The target is a CENP-V/GFA domain-containing protein from Dictyostelium.

Target sequence: MEINENTKEFFGSCHCGNVRFHCKLETELLNTETLRCNCSYCLKVRFWEIIVCPKDFKLLKGENDQGNYLNGSKVNDNYFCKGCGVNTYSLIKMEGVPNAPFYAVNVTTIEGITHEQLSKLKITFLDGATDNWQNEPKYHSHI

Starting minibinder: QELSADEFLDYLRRAYRRIYREFQREERKGGSPETRRTLRRLRRRLEFIAFVIRVLERQQAAQ

Predicted complex (target, then binder):
Amino acid sequence: MEINENTKEFFGSCHCGNVRFHCKLETELLNTETLRCNCSYCLKVRFWEIIVCPKDFKLLKGENDQGNYLNGSKVNDNYFCKGCGVNTYSLIKMEGVPNAPFYAVNVTTIEGITHEQLSKLKITFLDGATDNWQNEPKYHSHI
Amino acid sequence: QELSADEFLDYLRRAYRRIYREFQREERKGGSPETRRTLRRLRRRLEFIAFVIRVLERQQAAQ
């Protein structure tokens, strides 16, 4: 499906095609805020993410073709395709907010998005390395 | 069972208020090392929840 100014949903997939999913958004994809965090895990995997609410994510293919990396004490489920290694999405759990995880989806897994469209997405840089969710990190061109 | 964007945002706001009350109660206990550690943990939790709320609110307001 082609991505345009009116698109409010997308399919995503890993590189080999074994893992595929669908996401709905509250606003147009091309106007939706995206995030890049400097925390250790996100930096190492180059995780460029979009937040998707719990009801808006649906795994379509590859439930058994995914690996799951639990990072540190945060207990997030960081999924990756066992066939090609792509980090497709994470299930984010928050202390004190039981039974309501949400999704952080790898923006580069979005099917049909062009390089030009990717280059124009709004990116908010996060200082997760210091748990500073209020301010952008001083250095972020390398994220 | 699965929450819509509006239900999730409301759930997060309620969770924030509950944890904020816990923070205030802990503040009243004084300045022991144990209390200071608990306050730091609760503050980190509150700040992260508030951040997620802000992102979701911007998503709903975006044009």

All structures and binding changes here were computed from predicted interfaces, not measured.

The first round changed the binder's Ser4 to Glu and Phe8 to Leu, and predicted binding was reduced. In helix 1, Phe8 had rested against the target's Pro54, Met94, Ala100 and Phe102, whereas leucine reached only Ala100. That loss probably outweighed Glu4's closer contact with target Lys55. The starting design remained the baseline.

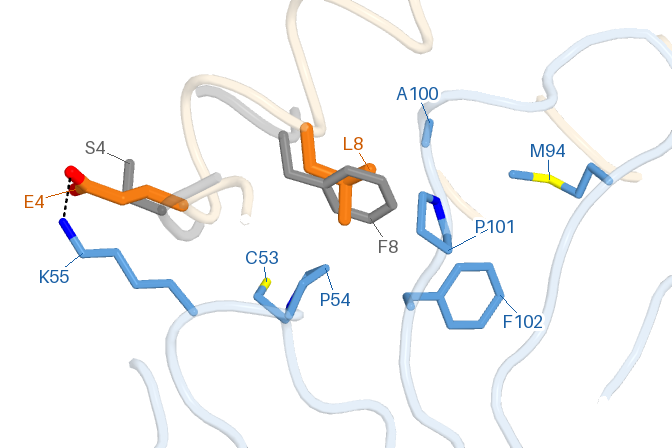
Phe8 to Leu and Ser4 to Glu near target Pro54, Lys55 and Phe102, with old side chains gray, new ones orange and target residues blue. These views use one predicted model apiece and draw its polar contacts as dashes; the text follows the consensus of the predictions, so the two can differ.

Next came Phe8 to Trp with Ala62 to Ser, which greatly reduced predicted binding. Tryptophan traded target Met94 for Cys53, and binder Leu3 lost its backbone hydrogen bond to target Lys55. The larger ring may have displaced the N-terminal loop, a cost that Ser62's new hydrogen bond to target Thr27 apparently could not offset.

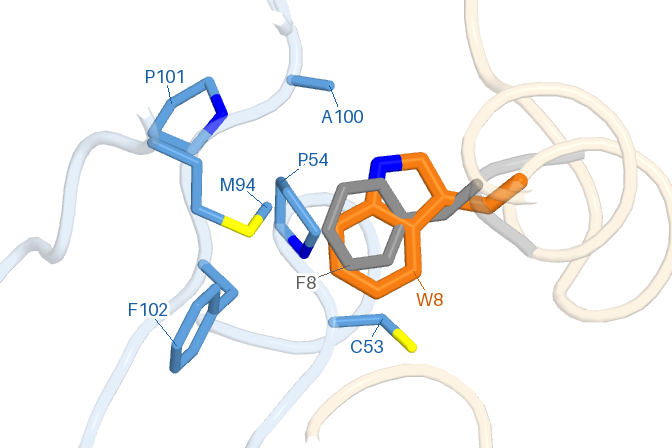
Phe8 to Trp among target Cys53, Pro54, Met94 and Phe102.

With Glu2 to Tyr and Leu12 to Phe, predicted binding was sharply reduced. Glu2 had touched target Lys55, and Leu12 in helix 1 had touched target Met94. The variant could not be placed reliably, so crowding by the new phenyl ring is only a guess.

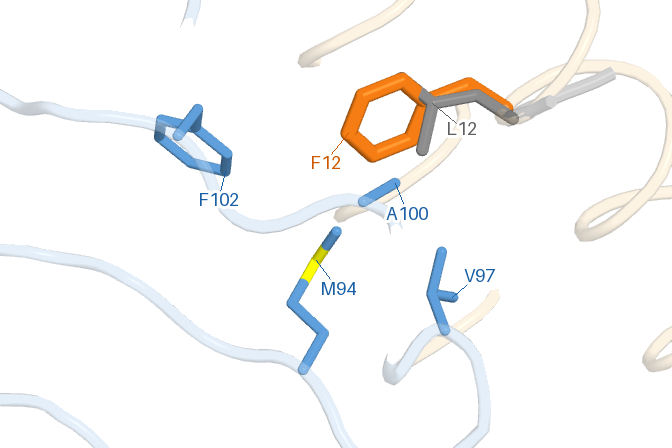
Leu12 to Phe beside target Met94, Val97, Ala100 and Phe102.

Changing Phe48 to Met and Ala62 to Met, both in helix 2, reduced predicted binding. Met48 still met the target's Met94 and Trp133, while position 62 shifted from target Thr27 to Asn31. However, binder Phe8 and Leu12 lost touch with Met94, suggesting that the ring at 48 helped organize this hydrophobic cluster.

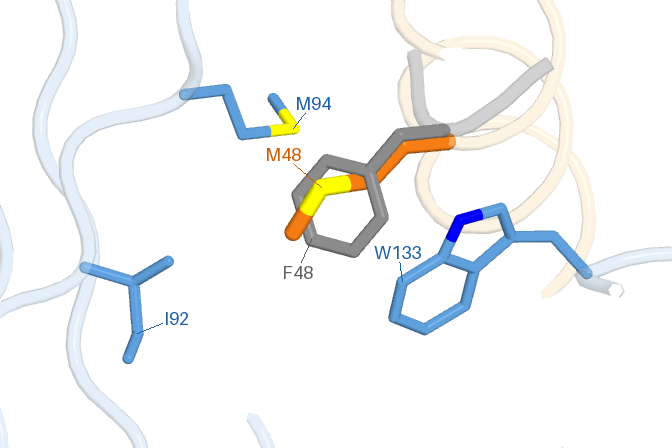
Phe48 to Met with target Ile92, Met94 and Trp133.

The following round combined Leu3 to Phe, Arg18 to Pro, Ile49 to Phe and Phe51 to Met. Predicted binding was greatly reduced. Positions 3 and 18 lost their hydrogen bonds to the target backbone at Lys55 and Gly96, respectively. Phe49 gained target Met94, and Met51 gave up target Leu35. Proline inside helix 1 is a natural suspect because it disrupts helical hydrogen bonding, but its effect was not isolated.

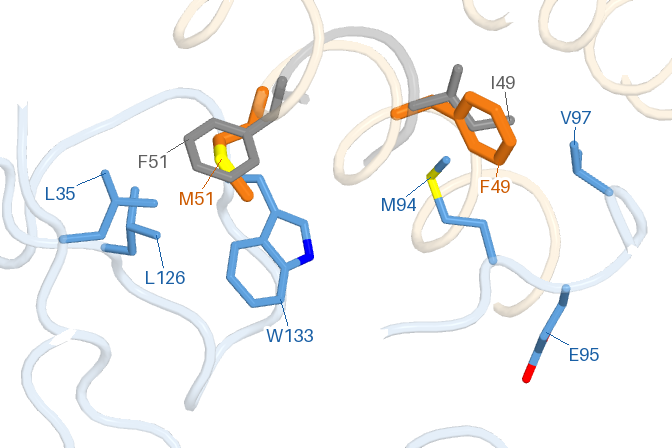
Phe51 to Met and Ile49 to Phe near target Leu35, Met94, Val97 and Trp133.

Leu3 to Gln, Arg45 to Gln, Arg54 to Asp and Arg58 to Lys together reduced predicted binding severely. In the baseline, Arg45 and Arg58 formed salt bridges with target Glu95 and Glu33, and Arg54 hydrogen-bonded to the backbone of target Trp133. Disturbing these helix 2 links may have mattered, though no dependable structure emerged to check.

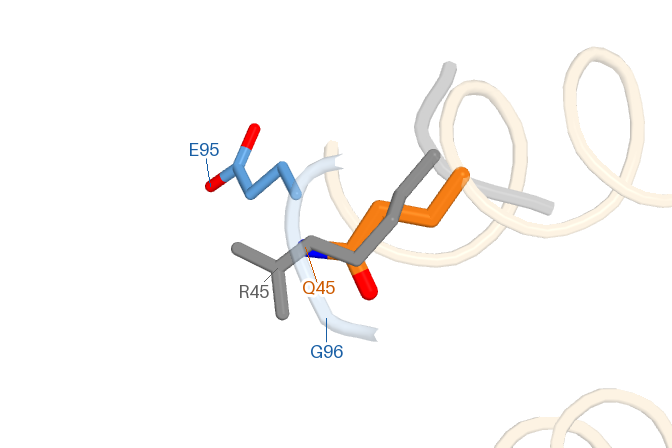
Arg45 to Gln beside target Glu95 and Gly96.

Pairing Glu47 to Asn with Phe48 to Ile left predicted binding much reduced and the binder's placement uncertain. Glu47 had only grazed the target, while Phe48 lay against its Met94 and Trp133. A shorter, beta-branched isoleucine plausibly could not span that gap.

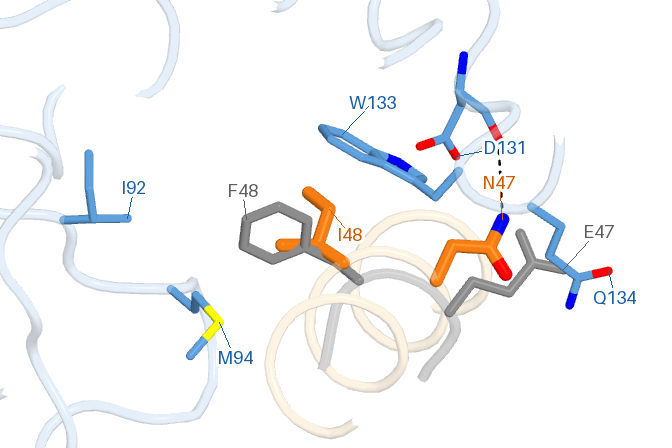
Phe48 to Ile and Glu47 to Asn near target Met94, Asp131 and Trp133.

Gln59 to Lys, on its own, strongly reduced predicted binding. Near the end of helix 2, glutamine had touched target Thr32 and hydrogen-bonded to the backbone of target Ile51. Lysine's amine may have been a poor geometric replacement for the flat amide, but the modelled complex was too uncertain to tell.

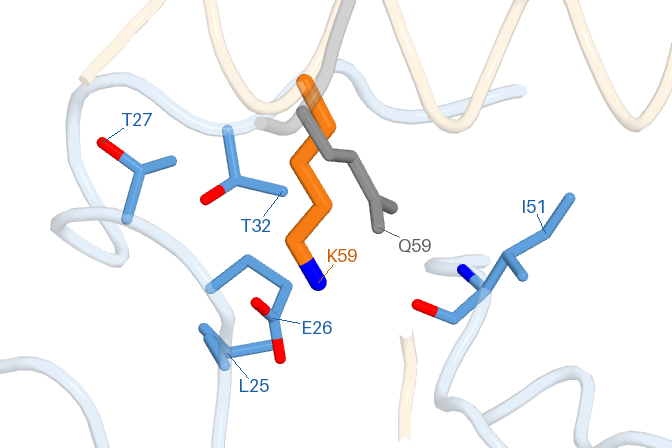
Gln59 to Lys, overlaid on the earlier design's pose, near target Glu26, Thr32 and Ile51.

Ala50 to Gly with Phe51 to Met improved predicted binding. Position 50 made no lasting target contact either way, and Met51 kept target Leu126 and Trp133 while releasing Leu35. Binder Glu2, Glu47 and Val55 gained contacts with target Pro54, Trp133 and Glu33, respectively. Helix 2 may have settled more snugly, though neither substitution can take sole credit. Both entered the baseline.

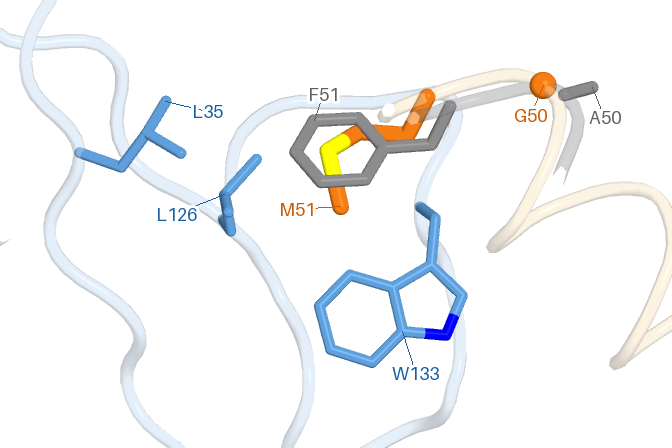
Phe51 to Met and Ala50 to Gly with target Leu35, Leu126 and Trp133.

On that background, Leu3 to Asp, Ser4 to Tyr, Phe8 to Leu and Phe48 to Tyr greatly reduced predicted binding. No trustworthy arrangement was found. Both phenylalanines had engaged the hydrophobic patch around target Met94, so shrinking one and adding a polar hydroxyl to the other may have undermined it.

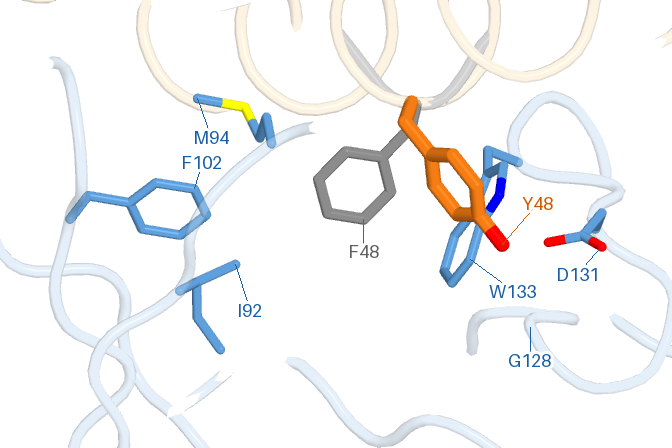
Phe48 to Tyr, overlaid on the earlier design's pose, among target Ile92, Met94, Phe102 and Trp133.

After Arg18 to Met and Glu47 to Met, predicted binding was reduced. Met18 lost the hydrogen bond to target Gly96. Met47 still touched target Trp133 and Gln134, but neither it nor binder Arg54 bonded to Trp133's backbone any longer. Nonpolar contact seemed a poor exchange for these polar links.

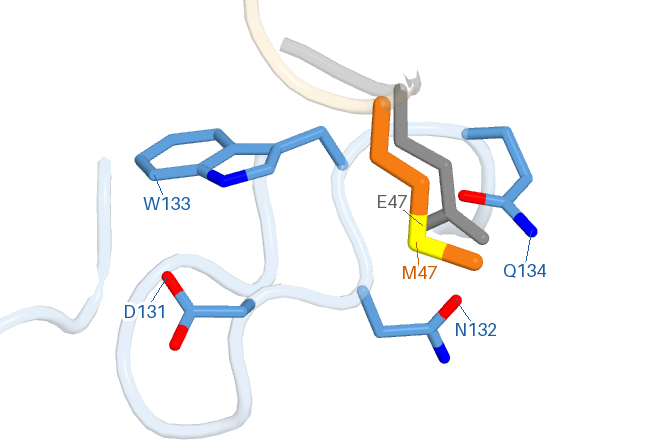
Glu47 to Met beside target Asp131, Trp133 and Gln134.

Glu2 to Trp plus Val52 to Met reduced predicted binding by a wide margin. Trp2 retained target Pro54 and Lys55, and Met52 reached target Ile51 as well as Phe102. Yet binder Leu3 lost its backbone bond to Lys55, and Phe48 parted from target Ile92, so the added bulk may have pushed neighbors out of position.

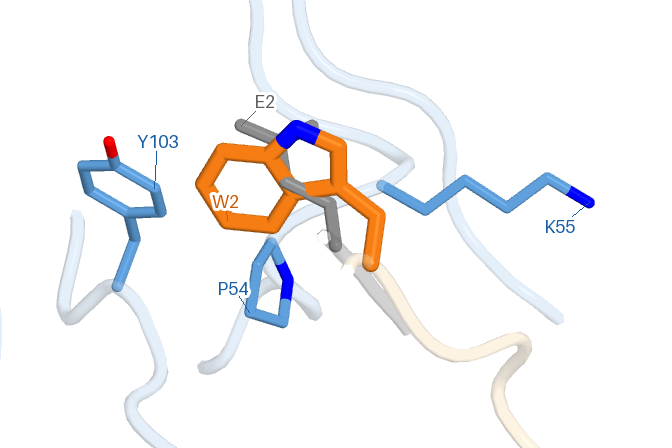
Glu2 to Trp near target Pro54, Lys55 and Tyr103.

The single substitution Met51 to Leu reduced predicted binding. Both side chains touched target Leu126 and Trp133, so the contacts offer no explanation. Methionine's flexible, unbranched chain may simply have fitted better.

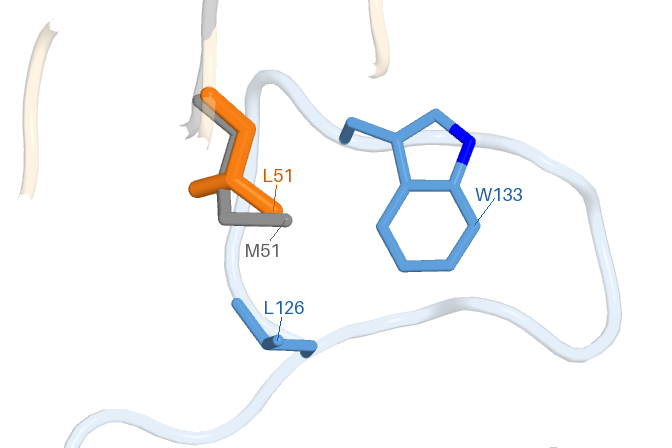
Met51 to Leu against target Leu126 and Trp133.

Ser4 to Asp left predicted binding essentially unchanged and was not kept. Either residue at this loop position only brushed target Lys55, and the added negative charge produced no salt bridge.

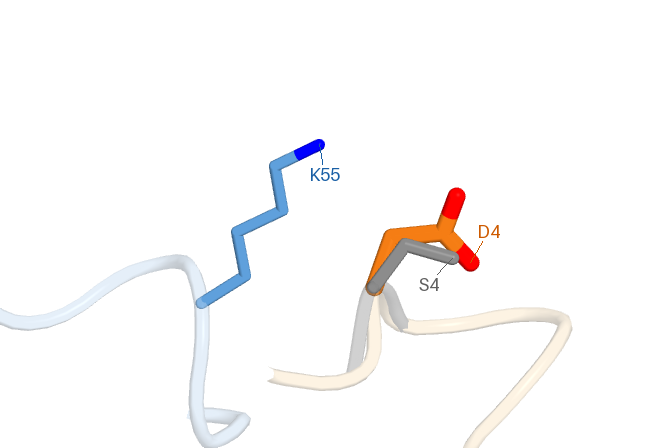
Ser4 to Asp beside target Lys55.

With Gln59 to Arg, predicted binding was improved. Glutamine only skimmed the target in this baseline, whereas arginine formed a salt bridge with target Glu26, lay against Thr27, Thr32 and Ile51, and hydrogen-bonded to Ile51's backbone. Binder Asp6 also no longer sat near the like-charged Glu26. Since lysine had fared badly on the earlier baseline, arginine's reach and flat hydrogen-bonding group probably mattered beyond charge alone. Arg59 was carried forward.

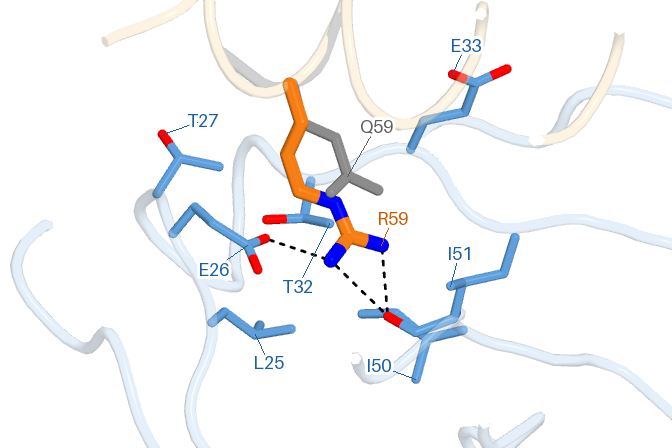
Gln59 to Arg among target Glu26, Thr27, Thr32 and Ile51.

A round combining Glu2 to Pro, Leu3 to Met, Arg40 to Glu and Glu47 to Ser improved predicted binding. Pro2 touched target Pro54 as well as Lys55, and Met3 kept the backbone bond while adding target Ala100. Position 40 had no steady contact before or after. Ser47 hydrogen-bonded to target Gln134 and the backbone of Asp131 and Trp133, while binder Arg43 gained bonds to Asp131 and Asn132. The small serine may have let that target loop approach, but its contribution was not isolated. All four substitutions were kept.

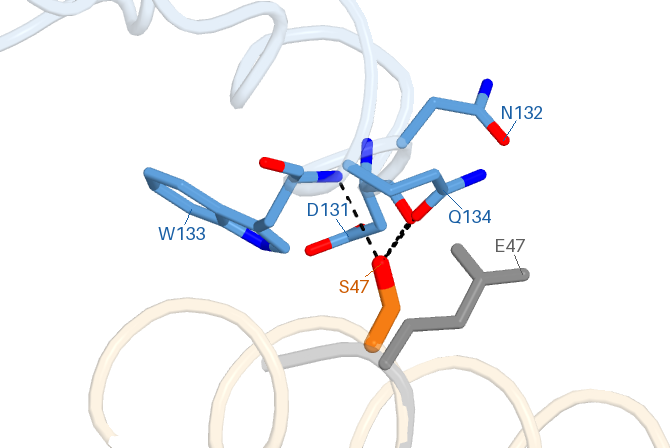
Glu47 to Ser with target Asp131, Asn132, Trp133 and Gln134.

That design was the best overall, with predicted binding greatly improved over the start: QPMSADEFLDYLRRAYRRIYREFQREERKGGSPETRRTLERLRRRLSFIGMVIRVLERRQAAQ

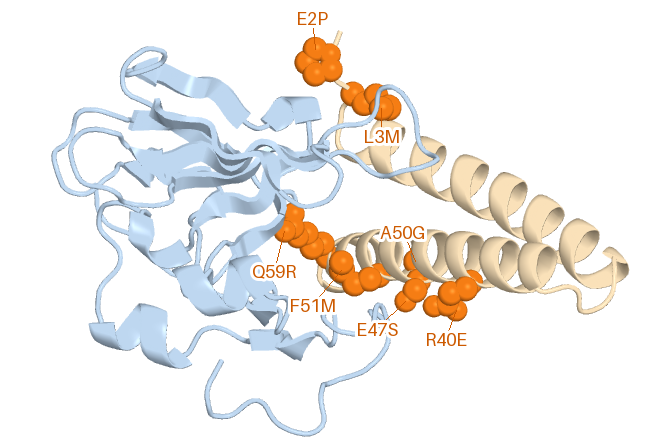
The final complex, with the target pale blue, the binder pale orange and side chains that differ from the start as orange spheres.

For this target, the predictions favored a hydrophobic center built on binder Phe8 and Phe48, covering the target's Met94, Phe102 and Trp133. Every variant replacing either ring fared worse, although always alongside other substitutions. Beside that center, methionine was preferred to leucine at binder position 51.

Around the rim, they favored well-placed polar groups: Arg59 reaching target Glu26 and Ile51, Arg18 bonding to target Gly96, Ser47 and Arg43 engaging the target loop from Asp131 to Gln134, and the backbone of binder residue 3 paired with target Lys55. They argued against lysine at 59 and, less directly, against proline within helix 1, extra bulk at 2, 12 or 52, and trading the rim's hydrogen bonds for nonpolar side chains.